# Design review: a minibinder for an ASCH domain protein

The target is an ASCH domain-containing protein from Actinomycetes.

Target sequence: MDPDEIESFWADARVKAGLNASRPYFGPNALDSVTPPAWSFGADAAQADALLRLVLEGVKTATASALWDYEAEGDEVPTPGELSIVLDSAGHPQALLHTTSVRVVPFDEVDEAHAYAEGEGDRTLRYWREVHRRFFTEHASHDRGFADDMPVVLEEFEVLVPRGVHGRERPGVHGREQHGHDTEGNARG

Starting minibinder sequence: MINLEKRYVSREAARLYYELAAELLRERDPERYERLRRVFEELFENSPQHRVYRKLMRIVSEYLASQ

Here is the predicted structure of the unmutated complex.
Amino acid sequence: MDPDEIESFWADARVKAGLNASRPYFGPNALDSVTPPAWSFGADAAQADALLRLVLEGVKTATASALWDYEAEGDEVPTPGELSIVLDSAGHPQALLHTTSVRVVPFDEVDEAHAYAEGEGDRTLRYWREVHRRFFTEHASHDRGFADDMPVVLEEFEVLVPRGVHGRERPGVHGREQHGHDTEGNARG
Amino acid sequence: MINLEKRYVSREAARLYYELAAELLRERDPERYERLRRVFEELFENSPQHRVYRKLMRIVSEYLASQ
Repeated sequence: MDPDEIESFWADARVKAGLNASRPYFGPNALDSVTPPAWSFGADAAQADALLRLVLEGVKTATASALWDYEAEGDEVPTPGELSIVLDSAGHPQALLHTTSVRVVPFDEVDEAHAYAEGEGDRTLRYWREVHRRFFTEHASHDRGFADDMPVVLEEFEVLVPRGVHGRERPGVHGREQHGHDTEGNARG
Repeated sequence: MINLEKRYVSREAARLYYELAAELLRERDPERYERLRRVFEELFENSPQHRVYRKLMRIVSEYLASQ
């Protein structure tokens, strides 16, 4: 992982995402130039690249982490509005993500919609549970083991860079929400 | 599935968050300033930077949201 490469990616990504224009993602404008944390998905190189590919294809629009891992790492749970840089297995930055939703639920209350949004395997809840039970058991930073009711941090996100990556909805499951909910009221009326 | 142990956060970014928050808080909210200073002193030099970064970011964001 090369810090200079990450900084160069961020400098370019800020422009492409329009973050220089007017909106502080962190609050004050003085902080909008701070490089977001950079990280990778998964537990190994193959998983990191496979999950990142799903994100870049618009298939994966959500991710899950164990709350107990955040606690063991001494870290805070993310909140909506945070930015992240995703690295491939070689440590090269490939995507800028914007977290749009965060919720914490027991593992056994994760639902089919979330499993579908994570985009793994056949995108079923059964597959999701099998993979995440293994992951939360084998790669825990905590020492409490796996529990069916362990709290899981569910994040939804959108891809800001590269541009044009859009989440794929399951055909026929949800009606499309239009962006035309603004009443056609431009400021000039 | 996020690899929480291998996150990159620069020390300069973490220090910038601390310095900006300290400047905003020192006279305006001495109690929060002391909490921020303790977080910085206890965690910054003794913890991986990714574990300190979000704590500092959260403190700054809470202050700004309360204006």

Every structure and effect reported here comes from computational prediction, not from measurement.

## Helix 3 and the acidic loop

The first design makes two mutations in the binder's helix 3: lysine 55 to arginine and serine 61 to glutamate. Lys55 forms a salt bridge with the target's Glu76 and a hydrogen bond to its Gly74 backbone, while Ser61 grazes the target's Phe26. Predicted affinity is essentially unchanged, so the starting design remains the current lead. Arg55 only brushes the lysine's partners, and Glu61 finds no stable contact.

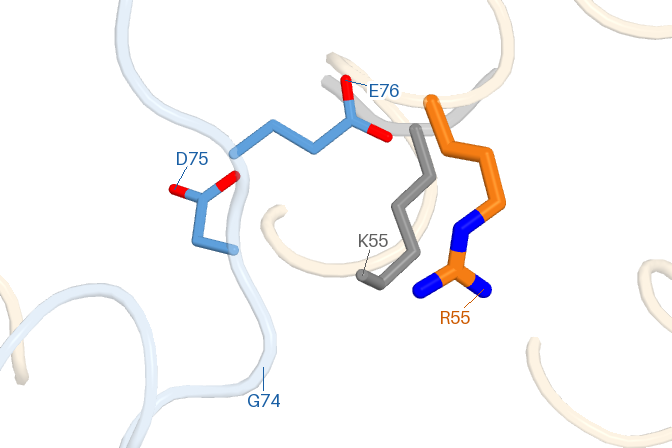
Lysine 55 to arginine beside the target's Gly74, Asp75 and Glu76, with the old side chain gray, the new one orange and target residues blue. The close-ups each come from a single predicted structure, whose polar contacts are dashed; only those that persist from model to model count as bonds in the text.

## The N-terminal loop and neighboring helices

Next comes asparagine 3 to aspartate, where the binder's N-terminal loop hydrogen-bonds backbone to backbone with the target's Ser40. The predicted effect is negative, and the binder's placement becomes uncertain. Aspartate could make the same backbone bond, so its charge may be the problem on this acidic target.

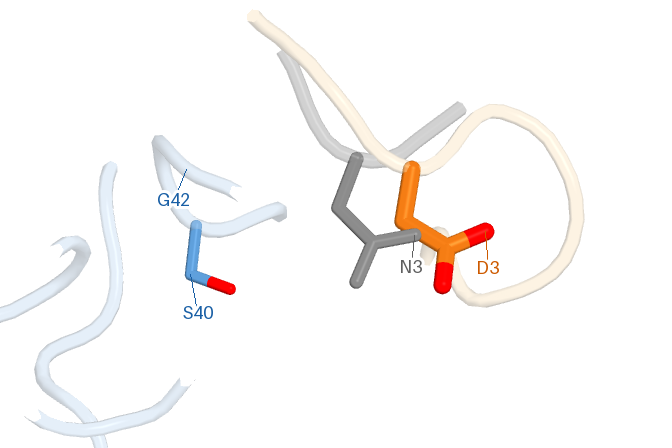
Asparagine 3 to aspartate, near the target's Ser40 and Gly42.

Another design pairs glutamate 5 to phenylalanine with arginine 58 to tryptophan. Glu5 lies close to the like-charged Glu73 of the target. Arg58, in helix 3, bonds to the target's Val77 backbone and forms a salt bridge with its Glu82. This design ranks far lower, with no reliable binding geometry. Losing the salt bridge may outweigh any relief of repulsion, though neither mutation is tested alone.

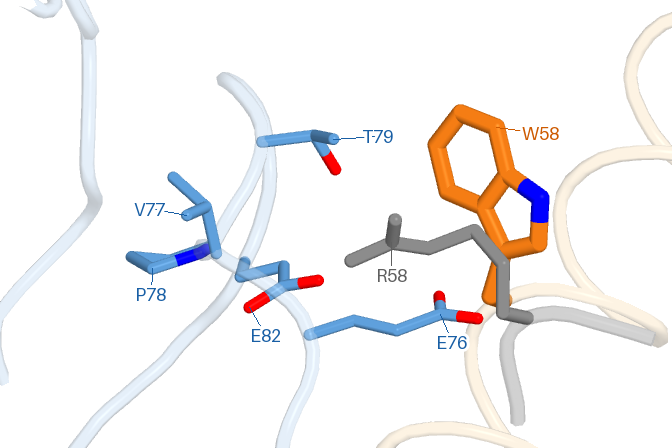
Arginine 58 to tryptophan, with the target's Glu76, Val77 and Glu82.

Lysine 6 to leucine alters a loop residue that only skims the target's Ala38. Predicted affinity decreases sharply, and the model cannot place the binder with confidence. So slight a contact does not explain this, although a hydrophobic side chain might disturb the loop's shape.

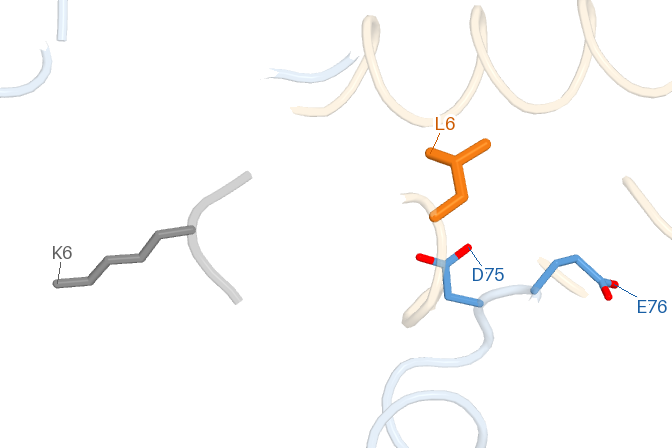
Lysine 6 to leucine, overlaid on the earlier pose near the target's Asp75 and Glu76.

Isoleucine 2 to valine is combined with tyrosine 17 to phenylalanine. Ile2 rests against the target's Trp39 and Thr63, and Tyr17, in helix 1, against its Leu31 and Val34. The pair comes out far behind in the prediction, leaving the complex poorly defined. Only a methylene and a hydroxyl are removed, which suggests that at least one site needs a close fit.

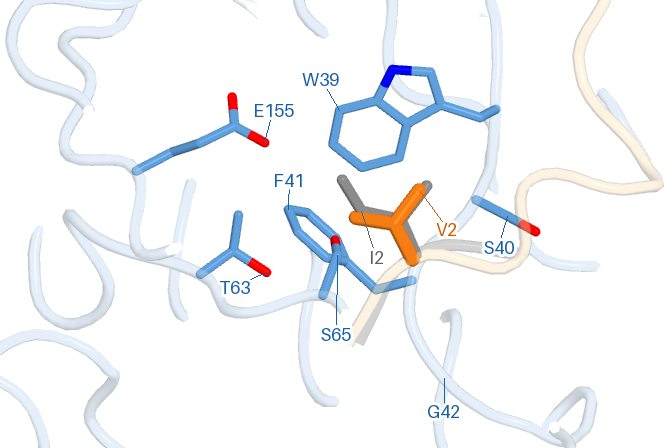
Isoleucine 2 to valine, beside the target's Trp39 and Thr63.

The following design changes leucine 4 to isoleucine and arginine 58 to glutamine. Leu4 lies against the target's Asp69 and Tyr70, while Arg58 holds its Glu82 and Val77. The design ranks lower and has no dependable docked arrangement. Glutamine cannot form the salt bridge, but isoleucine's different branching could also be responsible.

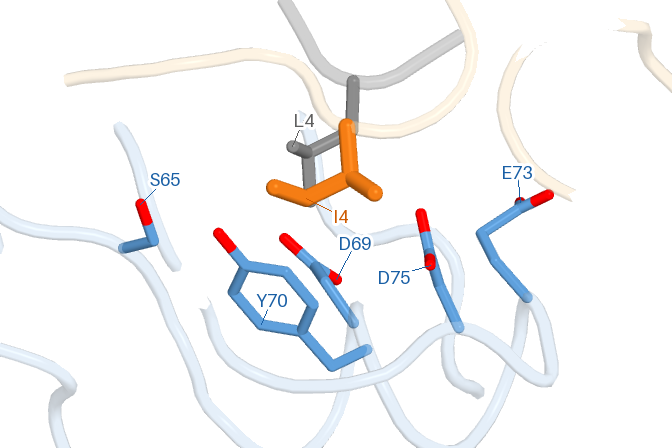
Leucine 4 to isoleucine, near the target's Asp69 and Tyr70.

## Around the target's Leu31 to Pro37 stretch

Three mutations come together here: valine 9 to glutamine, leucine 16 to glutamate and lysine 55 to arginine. Loop residue Val9 touches the target's Pro37, Leu16 in helix 1 grazes its Val34, and Lys55 engages its Gly74 and Glu76. The predicted effect is strongly positive, and this design becomes the current lead with all three.

Gln9 keeps the Pro37 contact and adds a hydrogen bond to the target's Thr35 backbone. Glu16 settles against Val34, and Arg55 forms a salt bridge with Glu76. The new hydrogen bond is a plausible contributor, especially as Arg55 brought no gain in its earlier pairing, but no mutation is isolated.

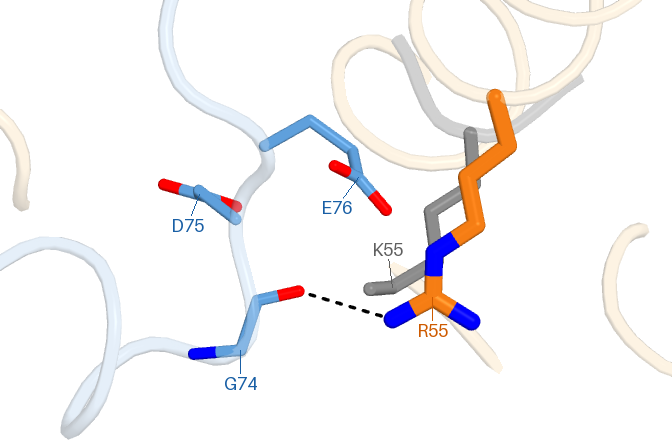
Lysine 55 to arginine, with the target's Gly74, Asp75 and Glu76.

In helix 1, tyrosine 17 to glutamate accompanies glutamate 23 to aspartate. Tyr17 covers the target's Leu31 and Val34, whereas Glu23 has no lasting partner. The design falls far behind the current lead in the prediction, and its position on the target is unresolved. A charge probably suits this nonpolar patch poorly, though aspartate may also weaken the helix.

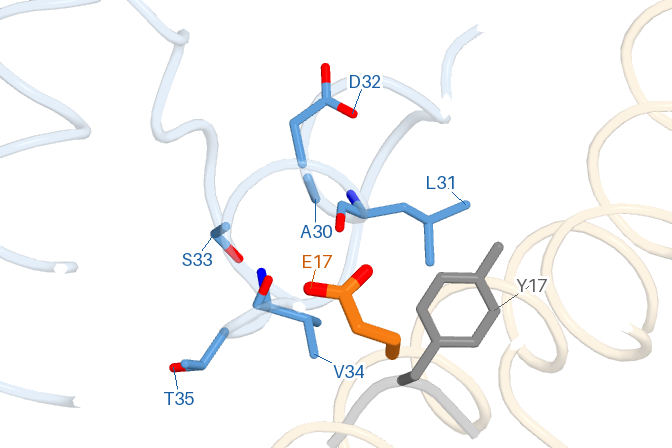
Tyrosine 17 to glutamate, overlaid on the earlier pose beside the target's Leu31 and Val34.

Glutamine 49 to methionine changes a helix 3 residue with no persistent target contact. The predicted effect is neutral, and the mutation is not kept. Met49 also stays clear of the target, which probably explains the tolerance.

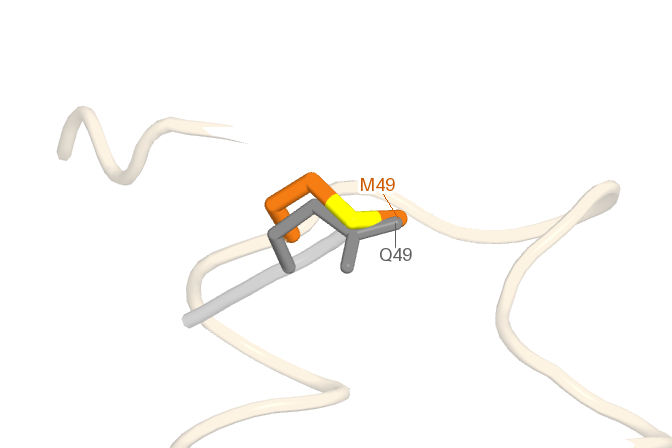
Glutamine 49 to methionine, with no target residue close enough to draw.

## The N-terminal pocket and adjoining contacts

One design combines methionine 1 to leucine, asparagine 3 to leucine and leucine 24 to glutamine. The binder's Met1 sits among the target's Gln47, Val131, His132 and Phe135, with backbone bonds to its Gly42, Thr63 and Ala64. In the current lead, Asn3 only brushes the target's Ser40 and Gly42, and Leu24 meets its Pro28. Predicted affinity decreases.

Leu1 retains the backbone bonds and exchanges the target's Gln47 for Leu51. Leu3 reaches the target's Ala43, Phe135 and His139, and Gln24 meets its Phe26. However, the binder's Ile2 loses Thr63, and its Glu5 loses a hydrogen bond to Ser141. The added packing may come at the cost of shifting the loop.

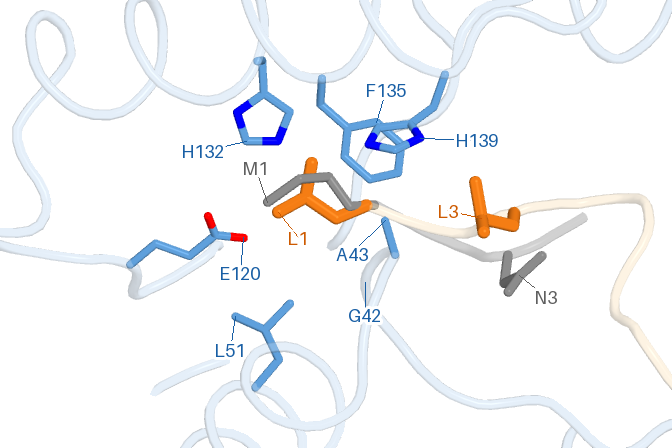
Methionine 1 to leucine and asparagine 3 to leucine, near the target's Leu51, His132, Phe135 and His139.

Tyrosine 8 to arginine is tried with arginine 58 to methionine. The binder's Tyr8 lies against the target's Met1, Pro3 and Ile6 and pairs with its Ala38 backbone, while Arg58 now bonds to its Glu76 and Val77. The result ranks much lower, without a trustworthy model of the complex. Putting a charge on a hydrophobic patch and removing one from an acidic patch could each be costly.

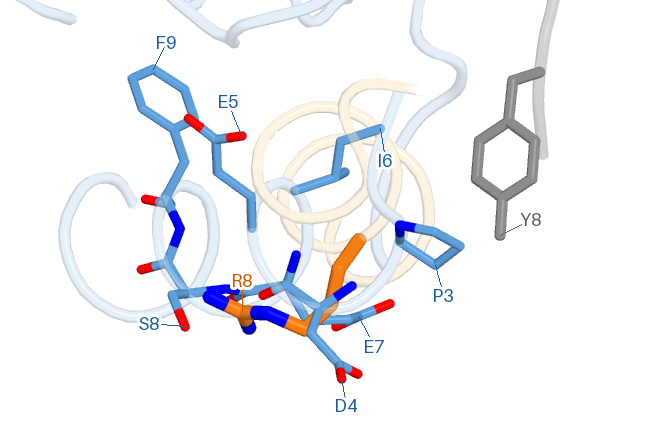
Tyrosine 8 to arginine, overlaid on the earlier pose near the target's Pro3 and Ile6.

Glutamine 9 to glutamate changes the residue that touches the target's Pro37 and bonds to its Thr35 backbone. The predicted effect is strongly negative. Glu9 holds neither contact, and the binder's Met1 and Leu4 lose the target's Val131 and Tyr70, respectively. The likely reason is that glutamine's amide can donate a hydrogen bond to a backbone carbonyl, whereas a similarly sized carboxylate cannot.

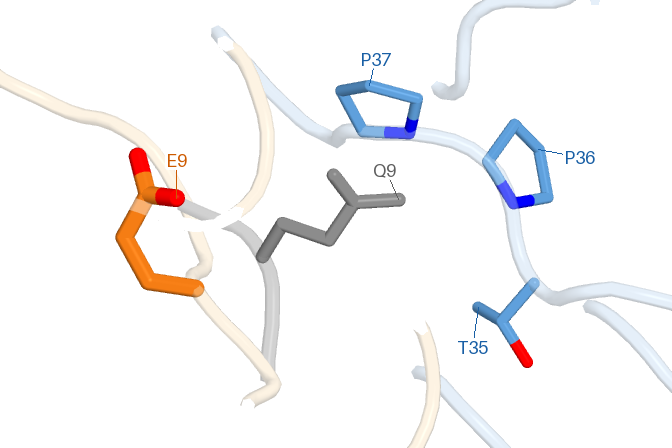
Glutamine 9 to glutamate, beside the target's Thr35, Pro36 and Pro37.

## The rim of the interface

Alanine 21 to serine affects a helix 1 position just within reach of the target's Leu31. The design ranks about level with the current lead, which stays in place. Ser21 makes the same marginal contact, so its hydroxyl seems to add little.

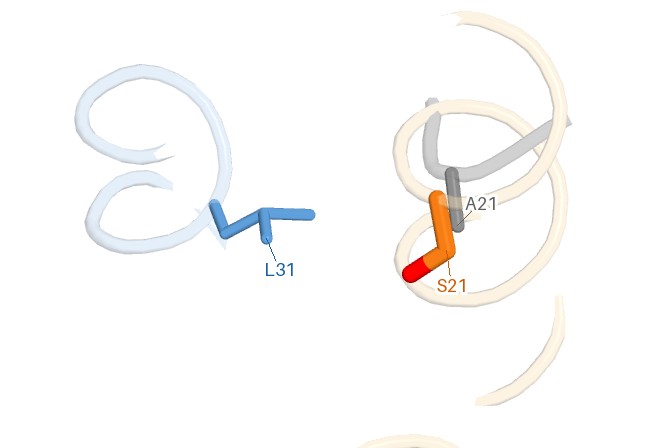
Alanine 21 to serine, near the target's Leu31.

Lysine 6 to glutamate reverses the charge of the loop residue that skims the target's Ala38. Predicted affinity increases, and Glu6 is carried into the current lead. It too hardly touches Ala38, so direct contacts do not explain the gain. Together with the leucine result, this suggests that the loop prefers a polar residue here, particularly an acidic one.

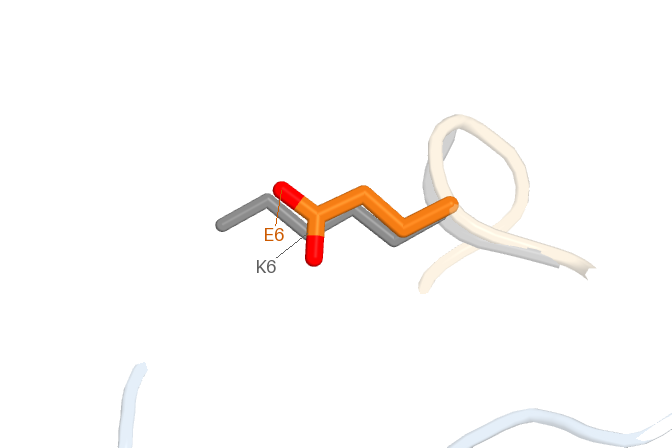
Lysine 6 to glutamate, with no target residue close enough to draw.

## Along helix 3

Serine 61 to glutamine is paired with leucine 64 to glutamate. Ser61 now grazes the target's Thr79, and Leu64 rests on its Pro28. This design comes out ahead in the prediction and becomes the current lead. Gln61 hydrogen-bonds to Thr79, while Glu64 largely gives up Pro28. The longer reach of a neutral amide may help, since glutamate at 61 found no partner earlier, but the credit cannot be divided between the two mutations.

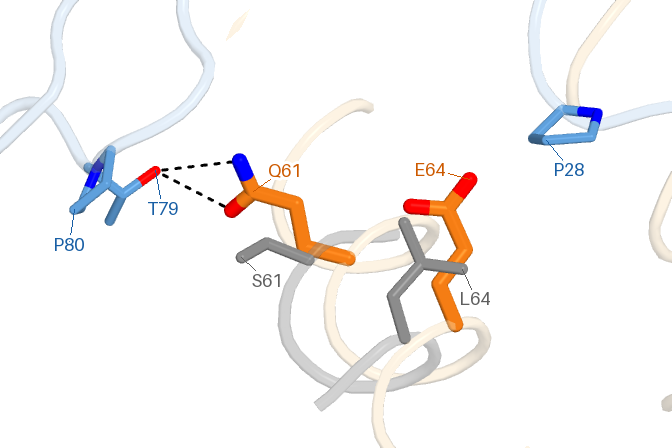
Serine 61 to glutamine and leucine 64 to glutamate, with the target's Pro28, Thr79 and Pro80.

A further design changes arginine 7 to tyrosine, tyrosine 53 to tryptophan and methionine 57 to isoleucine. Loop residue Arg7 lies on the target's Trp39 and forms a salt bridge with its Asp75. In helix 3, Tyr53 covers the target's Val34 and Pro37, and Met57 touches its Glu82. Predicted affinity decreases substantially.

Tyr7 contacts Pro37 and Trp39 but cannot form the salt bridge. Trp53 spreads across Val34 to Pro37, and Ile57 has no stable partner. The binder's Met1, Ile2 and His50 also lose contacts, suggesting that the added bulk displaces its neighbors.

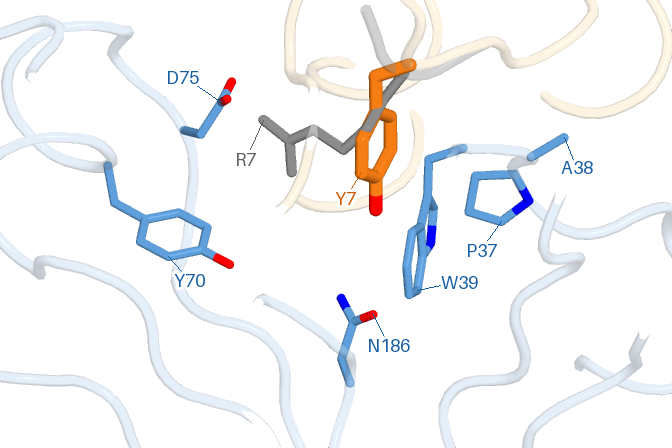
Arginine 7 to tyrosine, near the target's Pro37, Trp39 and Asp75.

## What the target favors

The best design overall carries Glu6, Gln9, Glu16, Arg55, Gln61 and Glu64. It ranks far higher than the start, and its interface is predicted with confidence.

Final sequence: MINLEERYQSREAAREYYELAAELLRERDPERYERLRRVFEELFENSPQHRVYRRLMRIVQEYEASQ

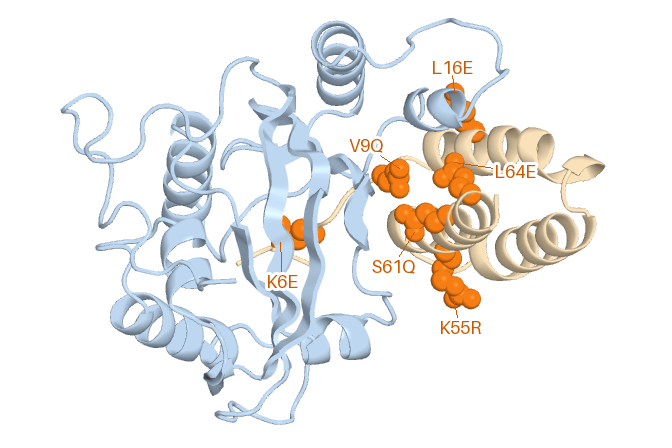
The final complex, with the target pale blue, the binder pale orange and side chains that differ from the start as orange spheres.

The predictions favor an N-terminal loop that pairs with the target's backbone at Ala38, Ser40, Gly42 and Ala64. Its hydrophobic anchors are Met1 in the pocket around the target's Phe135, Ile2 on Trp39, Leu4 on Tyr70, and Tyr8 on Pro3 and Ile6. Single mutations give the clearest guidance, favoring glutamate at binder position 6 and a neutral hydrogen-bond donor, glutamine, at 9.

On the helices, the favored arrangement places the binder's Tyr17, Leu20, Tyr53 and Val60 over the target's nonpolar Leu31, Val34 and Pro37, with Gln61 reaching its Thr79. Binder arginines at 7, 51, 54, 55 and 58 complement the target's Asp75, Glu76 and Glu82.

The predictions argue against aspartate at binder position 3, leucine at 6 and glutamate at 9. Designs that replace Arg7, Arg58 or the hydrophobic anchors all rank lower too, even when they add packing, although each carries several mutations.